A cysteine sits in a loop at one side of the binding site on HicB, a bacterial protein annotated as a pilus assembly protein. Beside it lie strands in which valine and leucine mix with polar and charged residues. The binder designed against this surface is a nanobody of 125 residues.

Target sequence: MNSKHQKTLQAVFAKPISATIEWRRIELLLIGIGCQCVEGEGSRVSFLMNCHRLDLHRPHPGKEAKRYQVKDVQSFLVLIGVKP

Starting nanobody: EVQLVESGGGLVQPGGSLRLSCAASGVTFSDNAMGWFRQAPGKGREFVATHTTFKGTGRTNYADSVKGRFTISRDNAGNSVYLQMNSLRAEDTAVYYCLFQILRYDRYGRLADYWGQGTQVTVSS

Backbone model:
């Protein structure tokens, strides 16, 4: 993981849950950790690691992840053993 | 229709070794993960090891509790996965399940996971 990924990781675990994290930063973090990014129809995307799966929709028209998405990312990271 | 057949479980003494096998049939997708989970009595199913092929790249991952003792491998044909378990301990006692995961959405928008029926591994003096 590089310094940009580490900053994003810290932001994902911030309290209260952030609404200002750019979606692309989260996506790059998950890919950088080693998740497989599987594209679905429309905005659908899944991230998989160690056979655990996180299903999300890319935000549109905005660029920022919604709070509930950040919470889901946080929970997934804990599940796969990644902490800030 | 993916079908998984596990074999190789049994009773072994602490410090011993076992080799688990899982053969998959009915699948031709190139992007997949094959691996092993285990479940001890009264506990949840826990990740053990995977071999993932995704966009032409192969990768293995292991749970920390088995690193250095267990080795996952696959046939060149990619339809069978093996788990070589060395230096077995009592806490490795569990039913071991093979997993096959397709890393592509199907025509119904689903990501398919297939599980074997399990093979018992018992480590006991």

Numbering runs sequentially along each chain, without an antibody scheme. All structures and changes in binding here are computed predictions, not measurements.

At the start, the nanobody's framework and CDR3 meet the target's cysteine, C51. CDR2 lies against the target's G34, Q36 and V38, while CDR3 also reaches L48, R53 and the stretch from V38 to S46. Each step mutates the parent, meaning the best design so far, and is compared with it.

## Step 1: R59L and R104F

With R59L in CDR2 and R104F in CDR3, the nanobody ranks worse. In the parent, R59 hydrogen-bonds to the backbone of the target's G34, and R104 only grazes its V38. Leucine cannot make that side-chain bond, but the variant has no reliable placement, and neither mutation can be singled out.

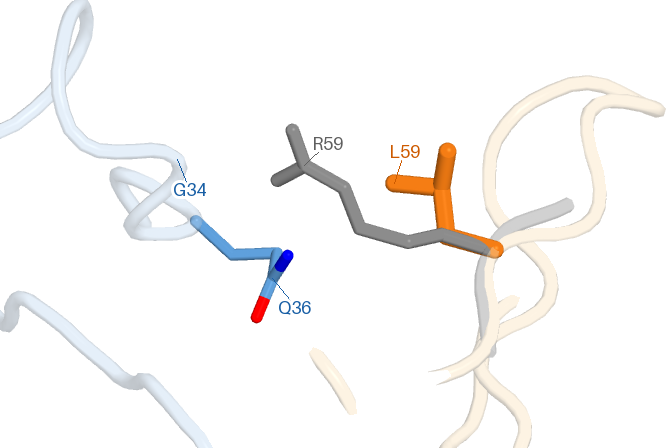
R59L laid onto the parent's pose near G34 and Q36, with the old side chain gray, the new one orange and target residues blue. In every panel, a dashed line is a polar contact in that particular model; only those that persist from model to model count as bonds in the text.

## Step 2: G58V

G58V in CDR2 is predicted to bind better and becomes the parent. Neither glycine nor valine keeps a lasting contact with the target, and the neighboring R59 loses its packing against the target's G34. The contacts do not explain the gain, though valine may restrict a flexible loop.

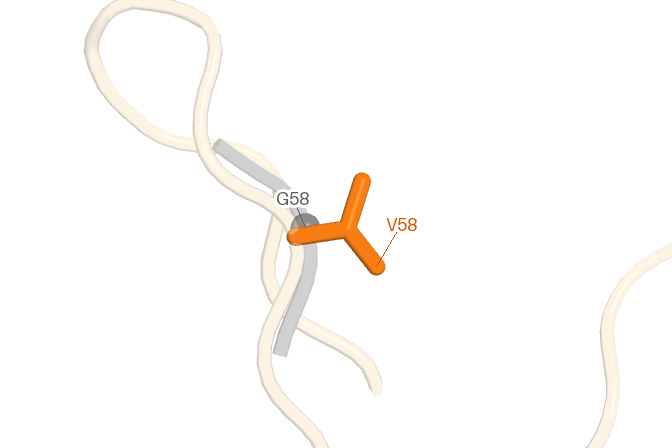
G58V, with no target residue close enough to draw.

## Step 3: F54R and L111W

Pairing F54R in CDR2 with L111W in CDR3 makes predicted binding far weaker. F54 had rested on the target's Q36 and V38, and L111 on its R53. The model cannot place the variant with confidence. Either the new charge or the added bulk could be responsible.

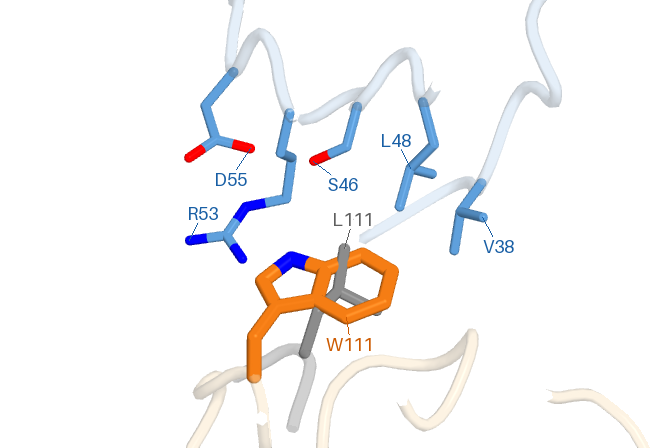
L111W near the target's V38, S46, L48 and R53.

## Step 4: Y105W and L111H

The CDR3 pair Y105W and L111H ranks far worse. The parent's Y105 covers the target's V38, E39, G40 and R44 and hydrogen-bonds to S46. Tryptophan lacks its hydroxyl, and histidine puts a polar ring where leucine met the target's R53. No dependable pose emerges to show which matters.

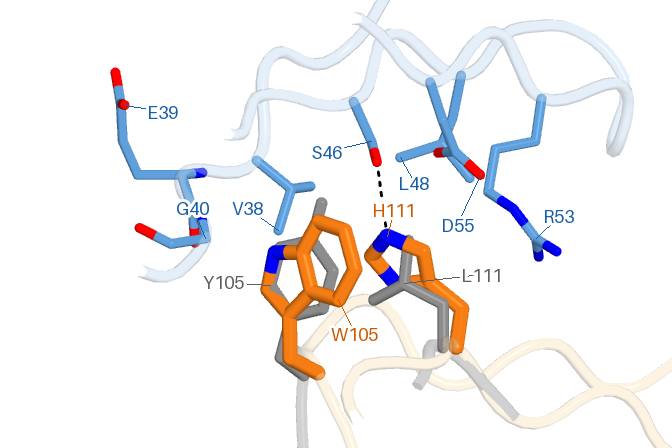
Y105W and L111H near the target's V38, E39, G40, S46, L48 and R53.

## Step 5: L103S

L103S in CDR3 is expected to reduce affinity sharply. L103 sits against the target's L48, and with serine the nanobody's position becomes uncertain. A small polar side chain probably cannot replace this hydrophobic contact.

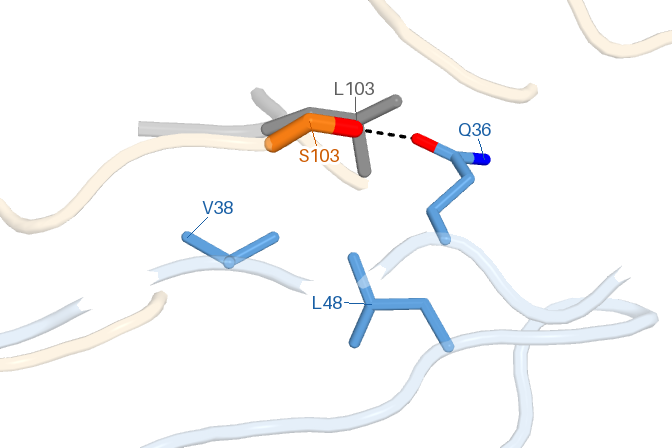
L103S beside the target's Q36, V38 and L48.

## Step 6: R59A

R59A leaves predicted binding about the same, and the parent stays. By now R59 only brushes the target's G34, and alanine makes no persistent contact. The arginine seems to contribute little in this pose.

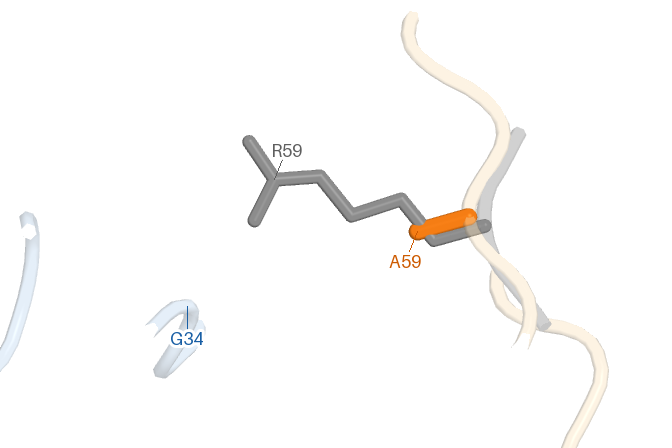
R59A near the target's G34.

## Step 7: R59K and Y105E

For R59K with Y105E, the predicted effect is strongly negative, and no trustworthy pose is found. Since position 59 tolerates alanine, suspicion falls on the loss of Y105's broad contact and the arrival of an acid near the target's E39. Neither mutation is tested alone, however.

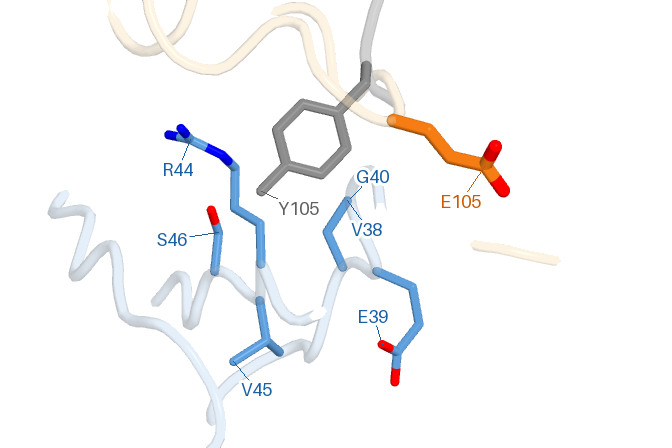
Y105E among the target's V38, E39, G40, R44 and S46.

## Step 8: R59T

R59T ranks level with the parent and is not kept. A faint contact with the target's G34 gives way to an equally faint one with Q36, again suggesting that little depends on this side chain here.

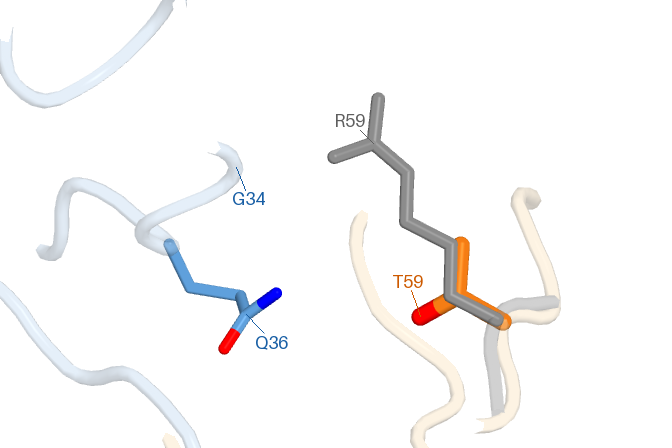
R59T near the target's G34 and Q36.

## Step 9: Q101R

Q101R in CDR3 is predicted to bind worse. Q101 lies against the target's L48 and C51, whereas the arginine variant cannot be positioned reliably. A longer, charged side chain may fit poorly against these largely nonpolar neighbors.

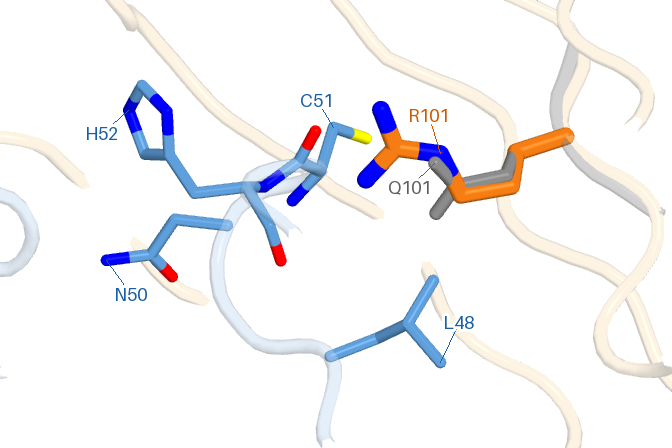
Q101R laid onto the parent's pose, near the target's L48, N50, C51 and H52.

## Step 10: L99I and L111P

Together, L99I and L111P in CDR3 have a roughly neutral predicted effect and are set aside. I99 keeps the contact with the target's C51. P111 keeps both the packing and the backbone hydrogen bond to its R53, and adds S46. Elsewhere, the nanobody's N61 gains a hydrogen bond to the target's N50, while its G109 loses one to R44. These changes may offset each other.

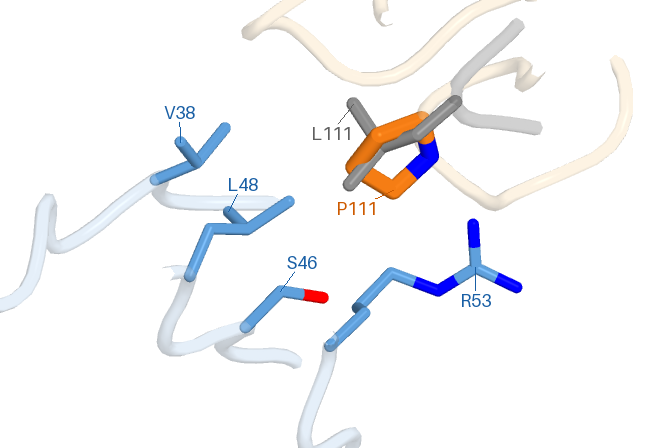
L111P beside the target's V38, S46, L48 and R53.

## Step 11: T57E

T57E in CDR2 ranks about the same, so the parent is unchanged. Neither side chain engages the target consistently. The hydrogen bond from the nanobody's N61 to the target's N50 appears again, without evident benefit.

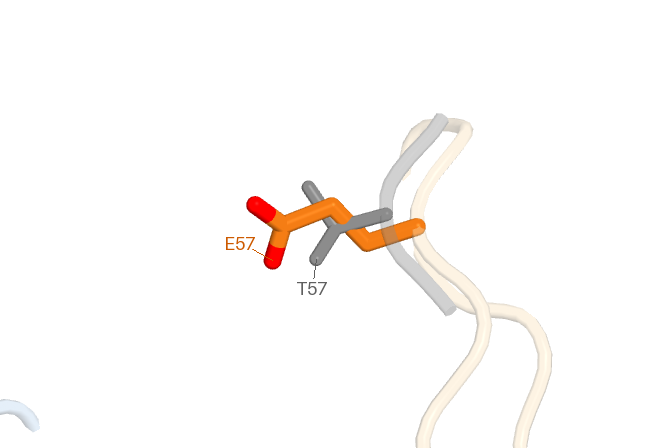
T57E, with no target residue near enough to show.

## Step 12: F54Y and Q101R

Predicted binding is far weaker with F54Y and Q101R, and the placement is unreliable. Q101R was already unfavorable alone. The larger drop hints that adding a hydroxyl to the ring facing the target's Q36 and V38 also costs something, at least in this combination.

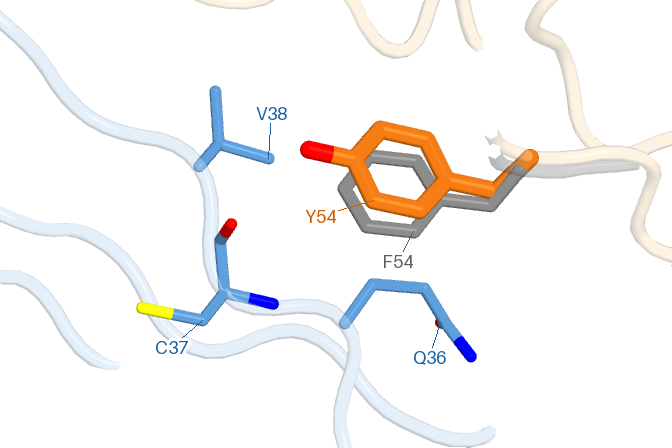
F54Y laid onto the parent's pose, beside the target's Q36, C37 and V38.

## Step 13: Y105R

Y105R makes little difference to predicted affinity and is not carried forward. Arginine still covers the target's V38, E39 and G40 and hydrogen-bonds to S46. It adds bonds to the backbone of V38 and E39 but gives up R44, which also loses its bond to the nanobody's G109. A long hydrogen-bond donor can apparently stand in for the ring.

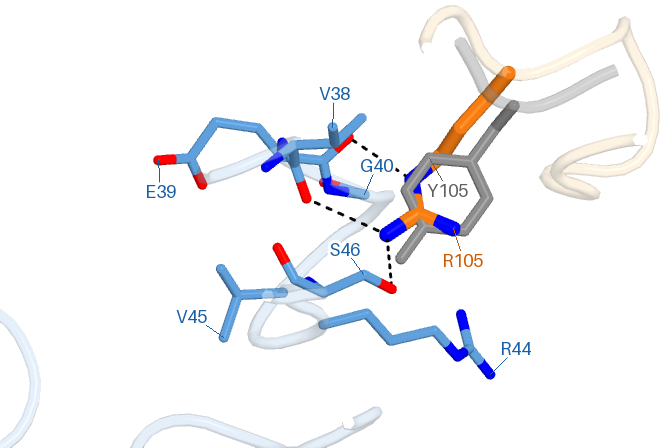
Y105R among the target's V38, E39, G40, R44 and S46.

## Step 14: F54K and L111I

F54K with L111I ranks far better, and this variant becomes the parent. K54 trades the ring's contacts with the target's Q36 and V38 for a hydrogen bond to the backbone of C37. I111 loses the backbone bond to the target's R53 but nestles against V38, L48 and R53.

The nanobody also settles differently. Its A33 reaches the target's Q36, and its F37 moves from C51 and H52 to M49 and N50. A backbone anchor plus wider hydrophobic coverage could explain the gain, but the credit belongs to the pair.

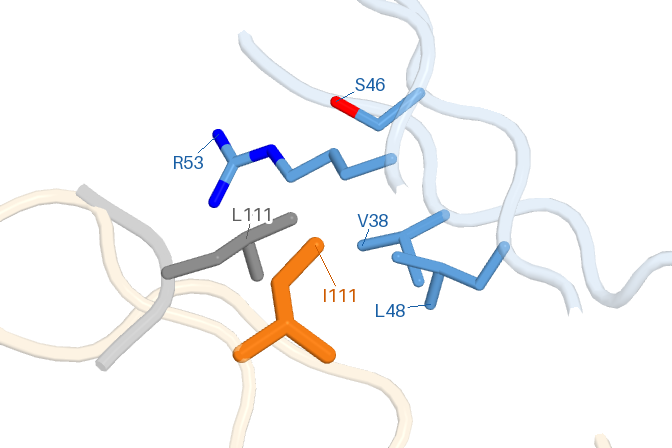
L111I beside the target's V38, S46, L48 and R53.

## Step 15: A33Y

A33Y in CDR1 is predicted to bind far worse. Alanine touched only the target's Q36, while tyrosine also reaches L48 through C51 and hydrogen-bonds to the backbone of L48 and M49. Yet the nanobody moves: its F37 returns to the target's C51 and H52, and its R45 loses a backbone bond to N50. The extra contacts seem to cost it the better arrangement.

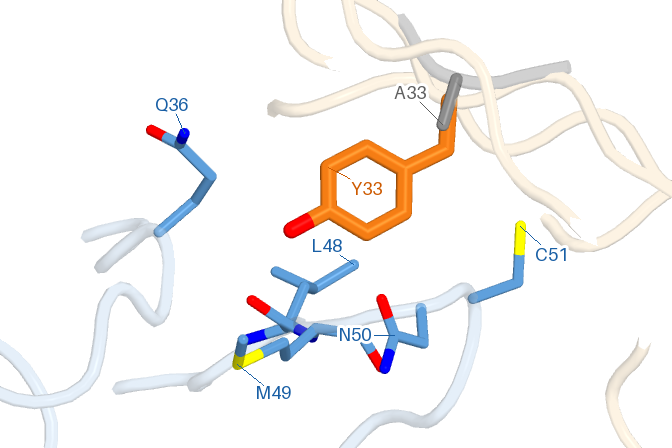
A33Y near the target's Q36 and L48 through C51, with the old binder laid onto the new pose.

## Step 16: T57E and L103S

The predicted effect of T57E plus L103S is strongly negative, with no dependable pose. In this parent, L103 rests on the target's Q36 and V38, and T57 makes no regular contact. Given their separate results on the previous parent, L103S is the likelier cause.

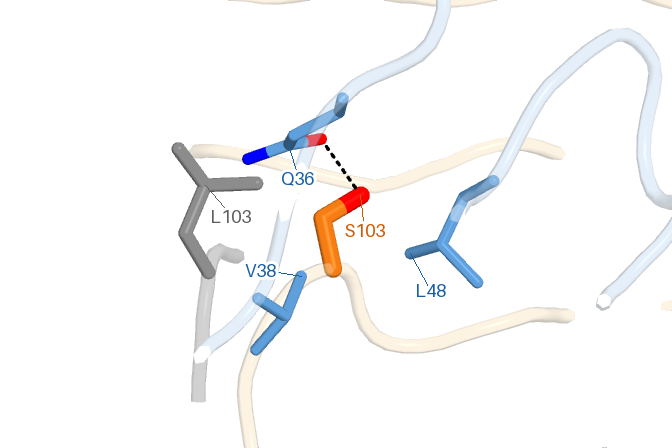
L103S near the target's Q36, V38 and L48.

## Step 17: R59W

R59W is expected to reduce affinity greatly. R59 now leans on I31 in a target helix, and the tryptophan variant cannot be placed with any certainty. A rigid double ring may be too bulky here. The earlier tolerance of small residues came in a different pose.

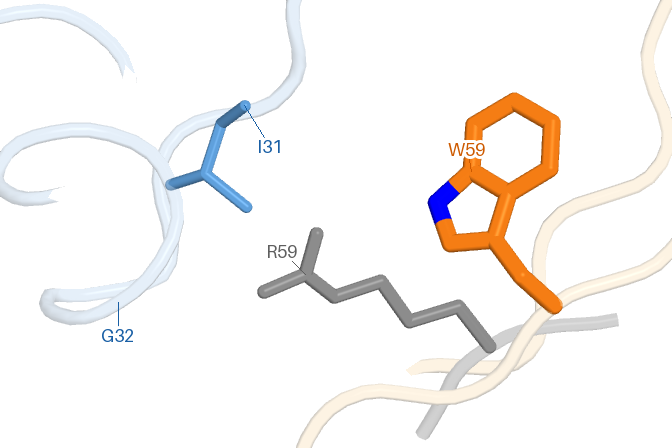
R59W beside the target's I31 and G32.

## Step 18: L103G

L103G ranks far worse and leaves the binding position unresolved. Glycine removes the side chain that covered the target's Q36 and V38, and may loosen CDR3. As with serine, the likely problem is lost hydrophobic bulk.

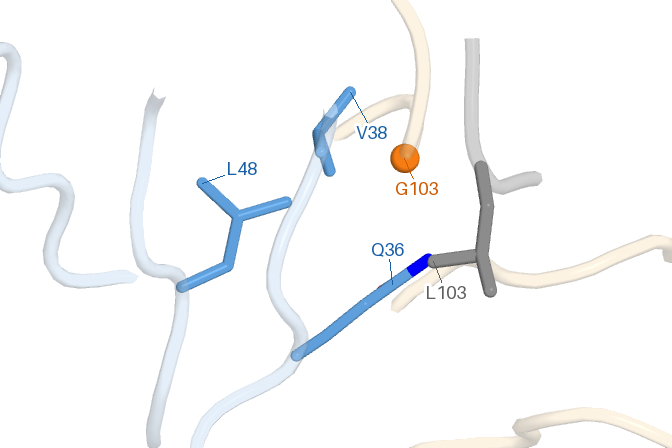
L103G near the target's Q36, V38 and L48.

## Step 19: K54F and L103S

With K54F and L103S, predicted binding is far weaker. F54 regains the target's Q36 and V38 but gives up the backbone bond to C37, while S103 hydrogen-bonds to Q36 in place of leucine's packing. The nanobody slides, taking its F37 back to the target's C51 and H52. Because L103S is damaging alone in an earlier parent, this does not isolate the lysine's value.

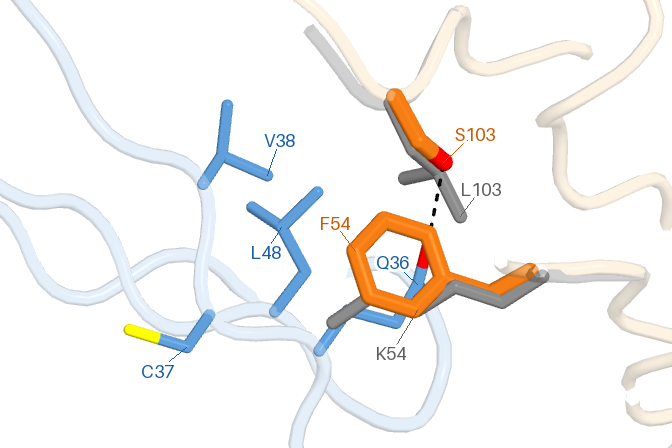
K54F and L103S near the target's Q36, C37, V38 and L48, with the old binder laid onto the new pose.

## What this target wants

The best design comes from step 14 and carries F54K, G58V and L111I. It ranks far better than the start, although its predicted interface is only moderately confident.

Final nanobody: EVQLVESGGGLVQPGGSLRLSCAASGVTFSDNAMGWFRQAPGKGREFVATHTTKKGTVRTNYADSVKGRFTISRDNAGNSVYLQMNSLRAEDTAVYYCLFQILRYDRYGRIADYWGQGTQVTVSS

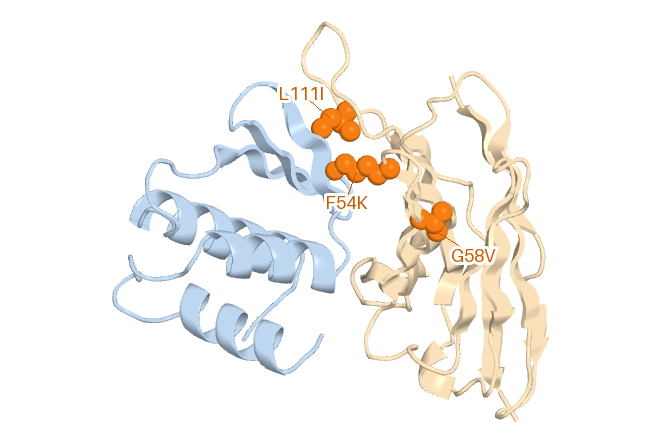
The final complex, with the target pale blue, the binder pale orange and side chains that differ from the start as orange spheres.

The predictions favor hydrophobic CDR3 side chains over the target's V38 and L48. Leucine at binder position 103 has the clearest support, since every variant with serine or glycine there ranks far worse. Isoleucine at 111 is favored together with lysine at 54, which bonds to the backbone of the target's C37. Position 105 appears to need a large side chain that spans the target's V38 to G40 and hydrogen-bonds to S46, as tyrosine does and arginine did in an earlier parent.

Around this core, the models favor valine at binder position 58, for reasons the contacts leave open, and keep framework residues F37, R45 and F47 against the target's M49 and N50. They argue against shrinking position 103, putting arginine at 101, or adding a bulky ring at 33 or 59, even when that ring makes more contacts.